Client: The target is small ribosomal subunit protein bS20 from Flavobacterium johnsoniae.

Target sequence: MANHKSALKRIRSNEKRRVLNRYQHKTTRNAIKALRLATDKSDAAAKLSTVISMIDKLAKKNIIHDNKASNLKSKLTKHVAKL

Starting binder sequence: SEDELEAELDRLDAEYERRVQELFDELDRVIAEGRLSGEAVADHERRLQELQRDYERRAAALEARIDEAIERNL

Computed backbone of the complex, before any changes:
Amino acid sequence: MANHKSALKRIRSNEKRRVLNRYQHKTTRNAIKALRLATDKSDAAAKLSTVISMIDKLAKKNIIHDNKASNLKSKLTKHVAKL
Amino acid sequence: SEDELEAELDRLDAEYERRVQELFDELDRVIAEGRLSGEAVADHERRLQELQRDYERRAAALEARIDEAIERNL
Repeated sequence: MANHKSALKRIRSNEKRRVLNRYQHKTTRNAIKALRLATDKSDAAAKLSTVISMIDKLAKKNIIHDNKASNLKSKLTKHVAKL
Repeated sequence: SEDELEAELDRLDAEYERRVQELFDELDRVIAEGRLSGEAVADHERRLQELQRDYERRAAALEARIDEAIERNL
């Protein structure tokens, strides 16, 4: 049997991590939506680098697959370029 | 719609968080009553894993639909 205190610490830490990952994923989706709806090119261009960083962090933490991260970044970059 | 799917995922998250809190509250009572044991820890972890698996299955289905909608709208 694993140490009771150590096991409980692991269980609580893992649950905290799940909550933070869900929050980060949702926050990133909201940022993507805001960028998609932006109409001013200068404003959108300023936000694009931040949203790309958020997507990269999701991929680094394995919250989303690398292929999805690459596709989102490509589509967002093209969207902003067309404004 | 993307907004409707996000709202459904928010409700699923809230339900999951409420049920997880209930499990940790029950565990806290076991500890406070001096009943912590290897069996109590194992039972808590089993119940938590069941909640996690159910949530992950339902959340993954919603997230796939949300992801499709996001990419379609870009």

Consultant: All structures and outcomes here are computed predictions rather than measurements, so real binding may differ.

Client: What does changing the binder's histidine 44 to phenylalanine do?

Consultant: The mutant scores level with the starting design, which remains the parent sequence. On helix 2, His44 only grazes the target's Ile11, whereas phenylalanine rests against both Leu8 and Ile11. The added hydrophobic contact brings no clear benefit.

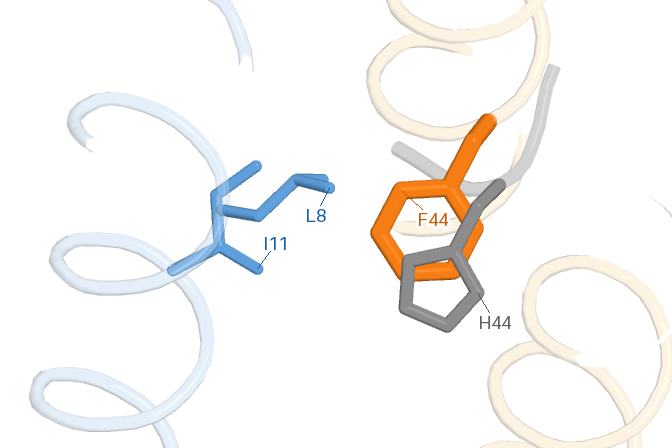
Histidine 44 to phenylalanine, with the old side chain in gray, the new in orange, and the target's Leu8 and Ile11 in blue. The close-ups each come from a single predicted structure, whose polar contacts are dashed; the text counts only contacts that most of the models share.

Client: And tyrosine 55 to phenylalanine?

Consultant: Predicted binding is essentially unchanged, so tyrosine stays. Either ring on helix 2 lies against the target's Arg22, suggesting that the hydroxyl contributes little.

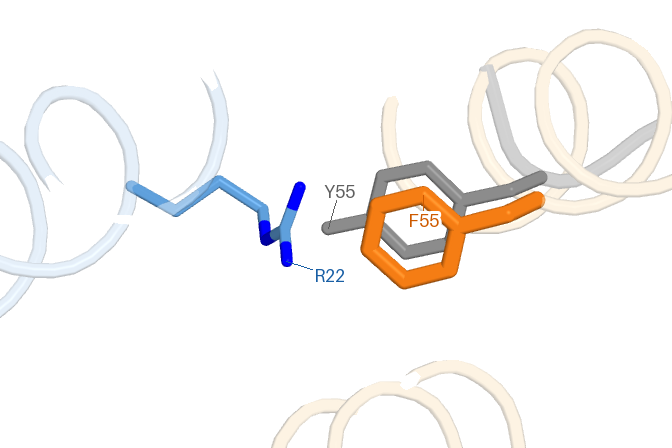
Tyrosine 55 to phenylalanine, beside the target's Arg22.

Client: What about glutamate 45 to phenylalanine?

Consultant: It scores about the same as the parent sequence and is not kept. This helix 2 position loses its salt bridge to the target's Arg10 but still touches Ile11, so that bridge appears dispensable.

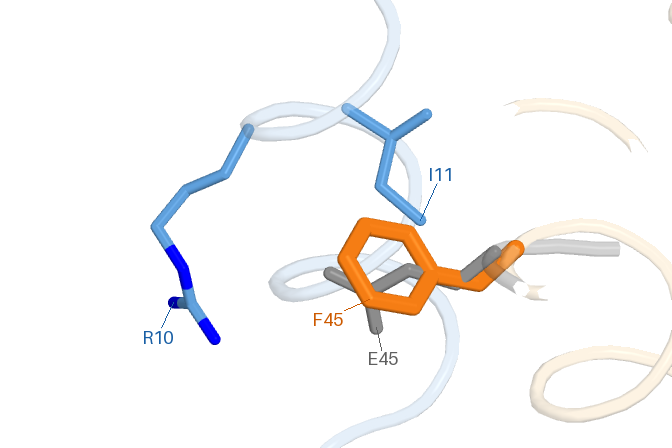
Glutamate 45 to phenylalanine, with the target's Arg10 and Ile11.

Client: How does leucine 27 to isoleucine fare?

Consultant: This substitution is predicted to stabilize the complex and joins the parent sequence. Both side chains reach from helix 1 to the target's Leu8, but now the binder's Ile31 meets Leu8 too, while its Glu45 loses the bridge to the target's Arg10. Branching nearer the backbone may allow a snugger hydrophobic cluster around Leu8.

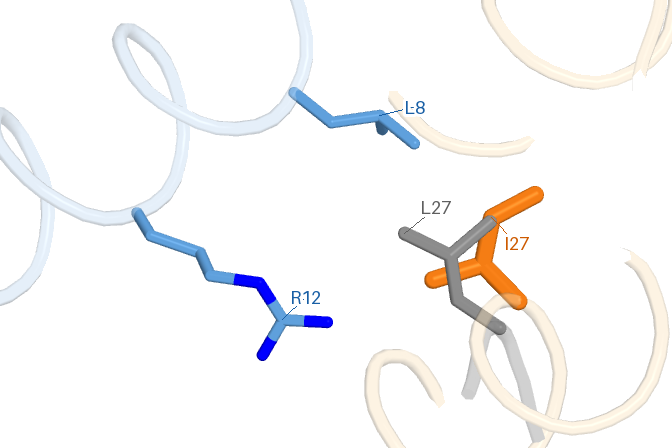
Leucine 27 to isoleucine, near the target's Leu8 and Arg12.

Client: With that in place, what about glutamate 45 to arginine?

Consultant: The mutant scores on a par with the parent sequence, so glutamate remains. Both residues lean on the target's Ile11, probably through their carbon stems, which would explain why reversing the charge matters little.

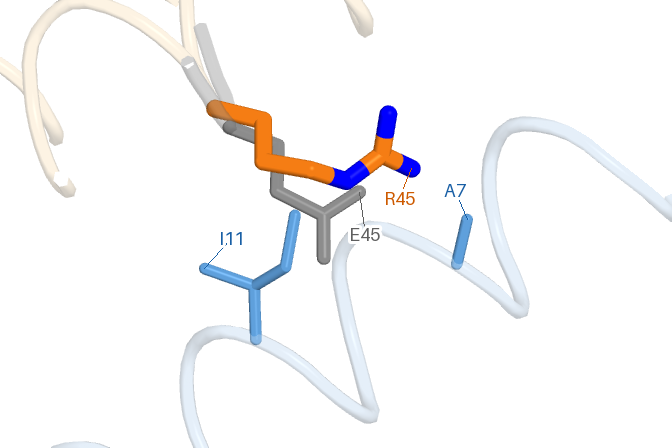
Glutamate 45 to arginine, with the target's Ala7 and Ile11.

Client: And glutamate 56 to glycine?

Consultant: Predicted stability hardly moves, and glycine is not adopted. Removing this helix 2 side chain removes a salt bridge to the target's Arg18, and glycine generally suits helices poorly. The contacts do not explain why no penalty follows.

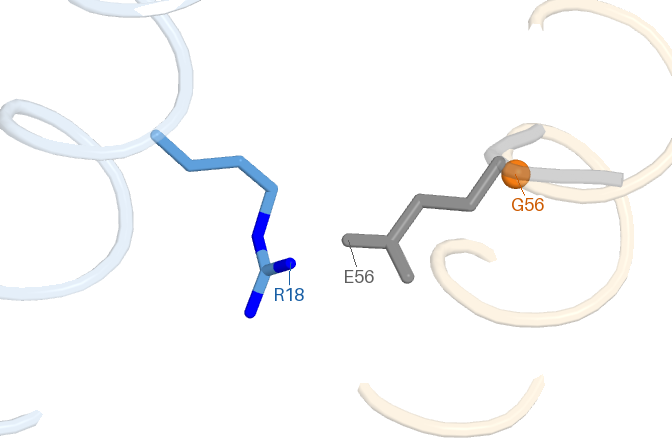
Glutamate 56 to glycine, beside the target's Arg18.

Client: What happens with glutamate 71 to histidine?

Consultant: It is predicted to strengthen binding and is carried forward. Near the end of helix 2, glutamate hydrogen-bonds to the target's Asn71, touches Leu72 and has a backbone hydrogen bond with Lys75. Histidine concentrates on Lys75, both hydrogen-bonding to it and lying against it. The ring may fit the lysine's long stem better.

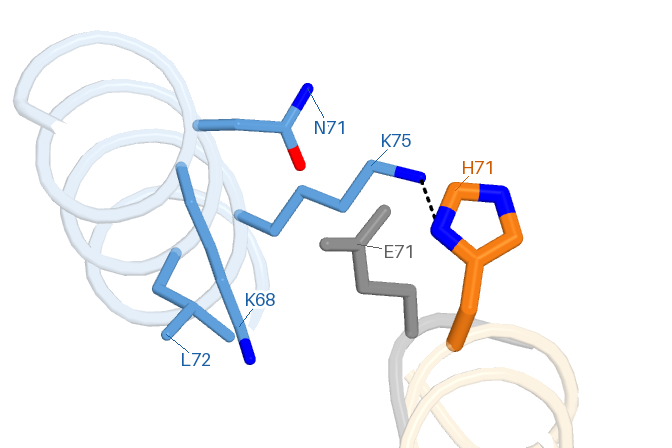
Glutamate 71 to histidine, among the target's Lys68, Asn71, Leu72 and Lys75.

Client: How about valine 41 to isoleucine?

Consultant: The two versions score alike, so valine stays. Either residue on helix 2 nestles against the target's His4 and Leu8, and the extra carbon finds no new partner.

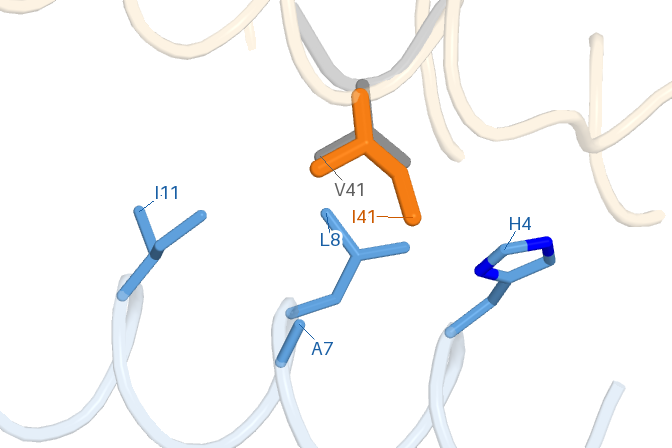
Valine 41 to isoleucine, with the target's His4, Ala7, Leu8 and Ile11.

Client: And leucine 48 to glutamate?

Consultant: That is predicted to destabilize the complex severely and is discarded. Leu48, on helix 2, only brushes the target's Ile11 and Glu15. Glutamate forms a salt bridge with the target's Arg18, but the binder shifts, and its Tyr16 and Val20 lose hold of Glu15. A negative charge may be unwelcome so close to a hydrophobic side chain and another acid.

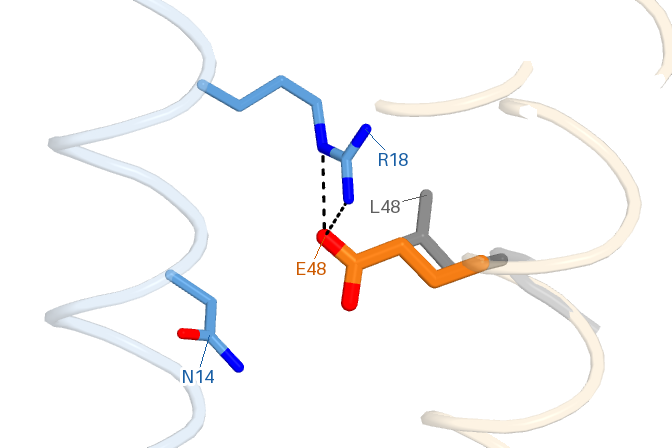
Leucine 48 to glutamate, with the old binder overlaid on the new pose near the target's Asn14 and Arg18.

Client: What about leucine 48 to phenylalanine?

Consultant: This mutant scores level with the parent sequence, which keeps leucine. The ring settles against the target's Ile11 while the binder's His44 loses that contact, perhaps an even trade. The position seems to tolerate hydrophobic bulk much better than negative charge.

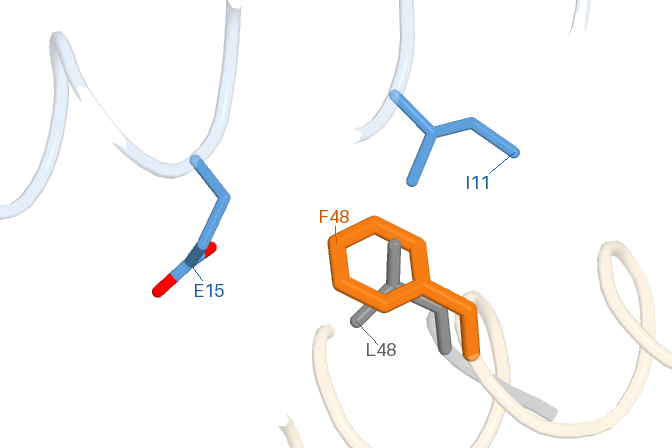
Leucine 48 to phenylalanine, beside the target's Ile11 and Glu15.

Client: What does aspartate 28 to glutamate do?

Consultant: It leaves predicted binding about the same and is not retained. Both acids bridge from helix 1 to the target's Arg12, so this pairing appears to accommodate either length.

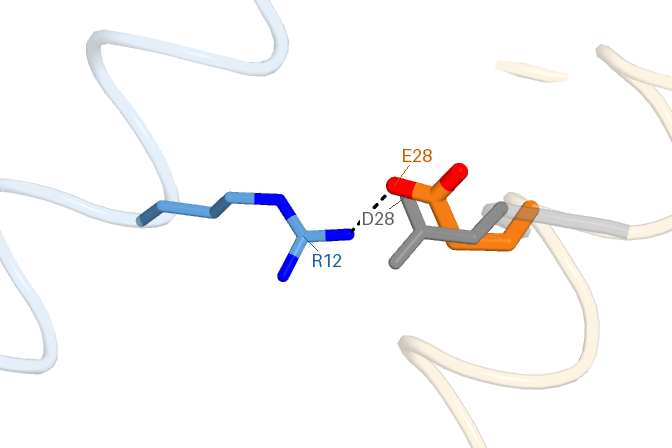
Aspartate 28 to glutamate, with the target's Arg12.

Client: And glutamate 17 to glutamine?

Consultant: The mutant scores neither above nor below the parent sequence, so glutamate stays. On helix 1, Glu17 only skims the target's Val19 and Arg22, and glutamine just brushes Arg22. With so little contact, the charge probably counts for little.

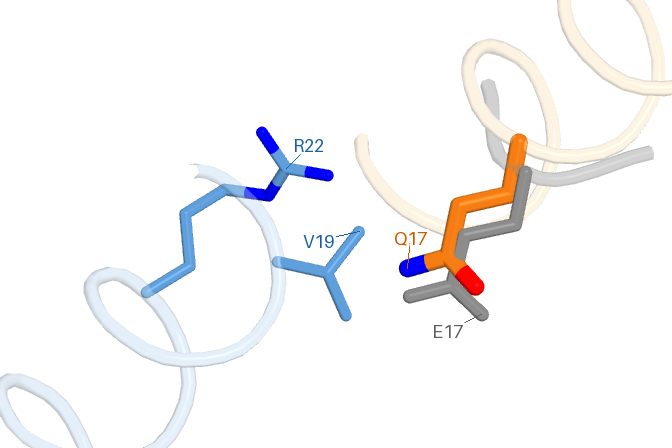
Glutamate 17 to glutamine, near the target's Val19 and Arg22.

Client: How does glutamate 17 to isoleucine compare?

Consultant: Predicted stability is again unchanged, as is the parent sequence. Isoleucine makes no lasting contact with the target, even with Val19 nearby, and the glancing contacts of glutamate seem easily spared.

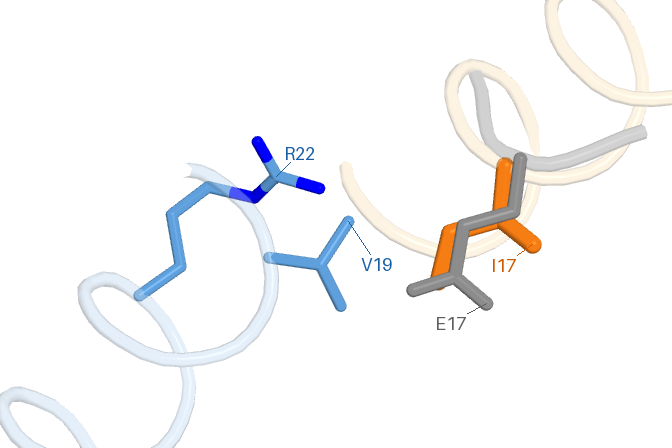
Glutamate 17 to isoleucine, near the target's Val19 and Arg22.

Client: What about isoleucine 70 to lysine?

Consultant: The substitution is predicted to weaken binding and is dropped. Ile70, late in helix 2, rests against the target's Arg29. Lysine instead lies against the target's Arg36, bringing positive charges together. The binder's Asn73 loses contact with Arg36, and its Leu74 with the target's Leu76, so repulsion plausibly loosens this end.

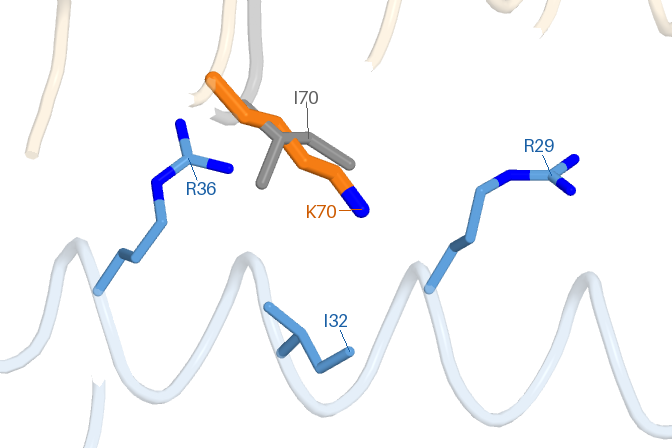
Isoleucine 70 to lysine, with the target's Arg29, Ile32 and Arg36.

Client: And glutamate 45 to methionine?

Consultant: It scores much like the parent sequence and is set aside. Methionine touches the target's Ile11, as glutamate, phenylalanine and arginine do. A range of sizeable side chains can apparently supply that contact.

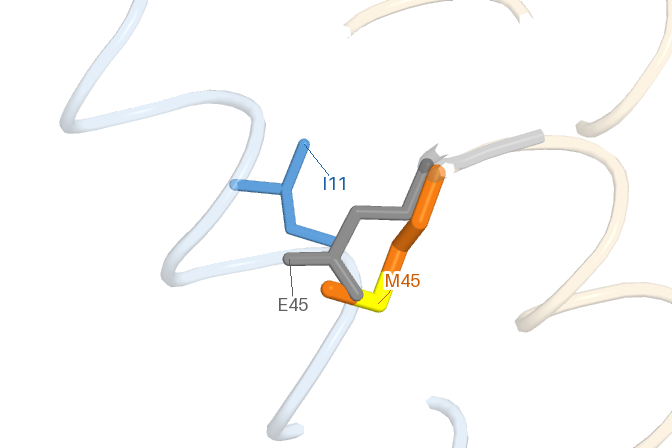
Glutamate 45 to methionine, beside the target's Ile11.

Client: What comes of aspartate's shorter side chain in glutamate 56 to aspartate?

Consultant: This mutant scores above the parent sequence and replaces it. Both acids form a salt bridge with the target's Arg18, so the contacts alone do not explain the gain. Aspartate may make the bridge with less loss of flexibility, whereas glutamate's bridge may only break even, which would fit the neutral result for glycine.

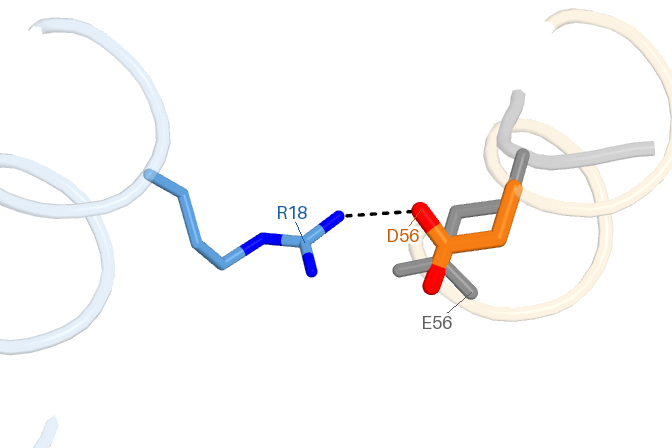
Glutamate 56 to aspartate, with the target's Arg18.

Client: How about phenylalanine 24 to isoleucine?

Consultant: It is predicted to destabilize the complex, so phenylalanine stays. From helix 1, the ring spans the target's Ile11, Arg12 and Glu15. Isoleucine holds none of them steadily, and the binder's Ile31 also loses the target's Leu8. Hydrophobicity seems insufficient here without the ring's reach.

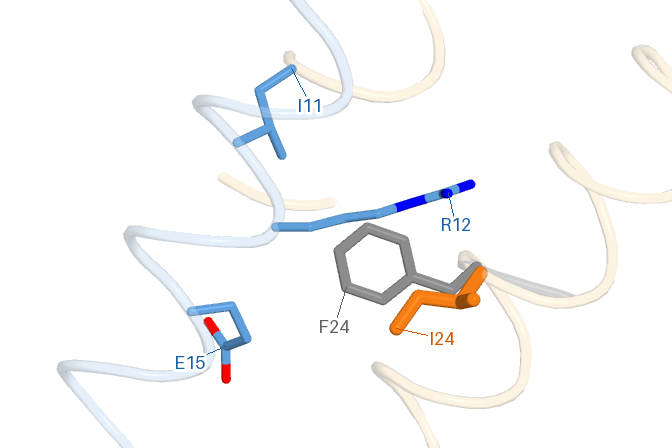
Phenylalanine 24 to isoleucine, with the target's Ile11, Arg12 and Glu15.

Client: And aspartate 28 to tryptophan?

Consultant: The mutant scores far below the parent sequence and is rejected. Tryptophan gives up the salt bridge to the target's Arg12, instead pressing against Ile11 and Arg12 and hydrogen-bonding to Glu15. The binder moves, and its Glu2, Asp3 and Glu6 lose their bridges to the target's Arg36, Lys33 and Arg29. Accommodating the bulky ring probably pulls these distant pairs out of alignment.

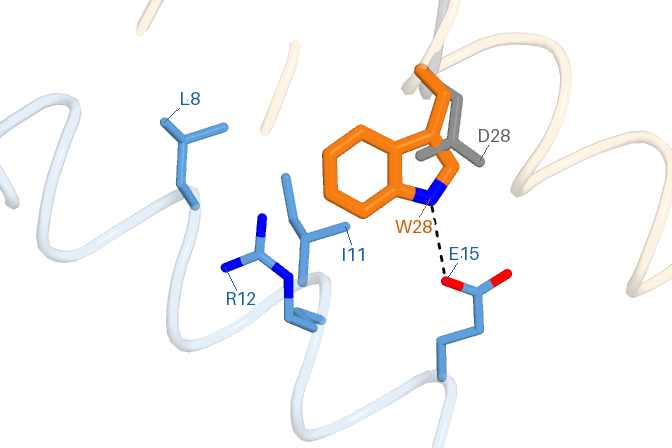
Aspartate 28 to tryptophan, with the old binder overlaid on the new pose near the target's Leu8, Ile11, Arg12 and Glu15.

Client: Which design comes out best overall?

Consultant: The one combining leucine 27 to isoleucine, glutamate 71 to histidine and glutamate 56 to aspartate. It scores far above the starting design, and its interface is predicted with confidence.

Final sequence: SEDELEAELDRLDAEYERRVQELFDEIDRVIAEGRLSGEAVADHERRLQELQRDYDRRAAALEARIDEAIHRNL

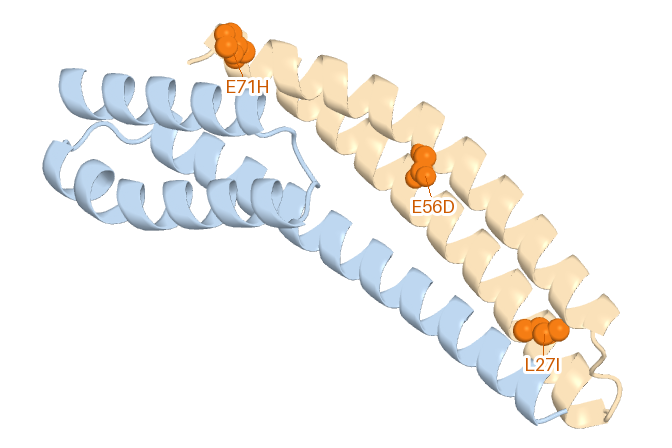
The whole final complex, with the target in pale blue, the binder in pale orange and the substituted side chains as orange spheres.

Client: So what does this target want from a binder?

Consultant: The predictions favor a hydrophobic patch over the target's Leu8 and Ile11. On the binder, that means a broad ring at position 24 and isoleucine at 27, accompanied by Ile31, Leu36 and Val41, with a nonpolar residue at 48.

They also favor acids facing the target's basic residues: either aspartate or glutamate at 28 for Arg12, and aspartate at 56 for Arg18. The binder's Glu2, Asp3, Glu6 and Asp10 form further modelled salt bridges, and its Tyr16 and Gln52 hydrogen-bond to the target's Glu15, though no mutant tests these directly. Near the binder's end, isoleucine at 70 suits the target's Arg29, and histidine at 71 suits Lys75.

Binder positions 17, 41, 44, 45 and 55 tolerate the substitutions tried. The predictions argue against an acid at 48, a positive charge at 70, a smaller branched residue at 24 and a bulky aromatic at 28.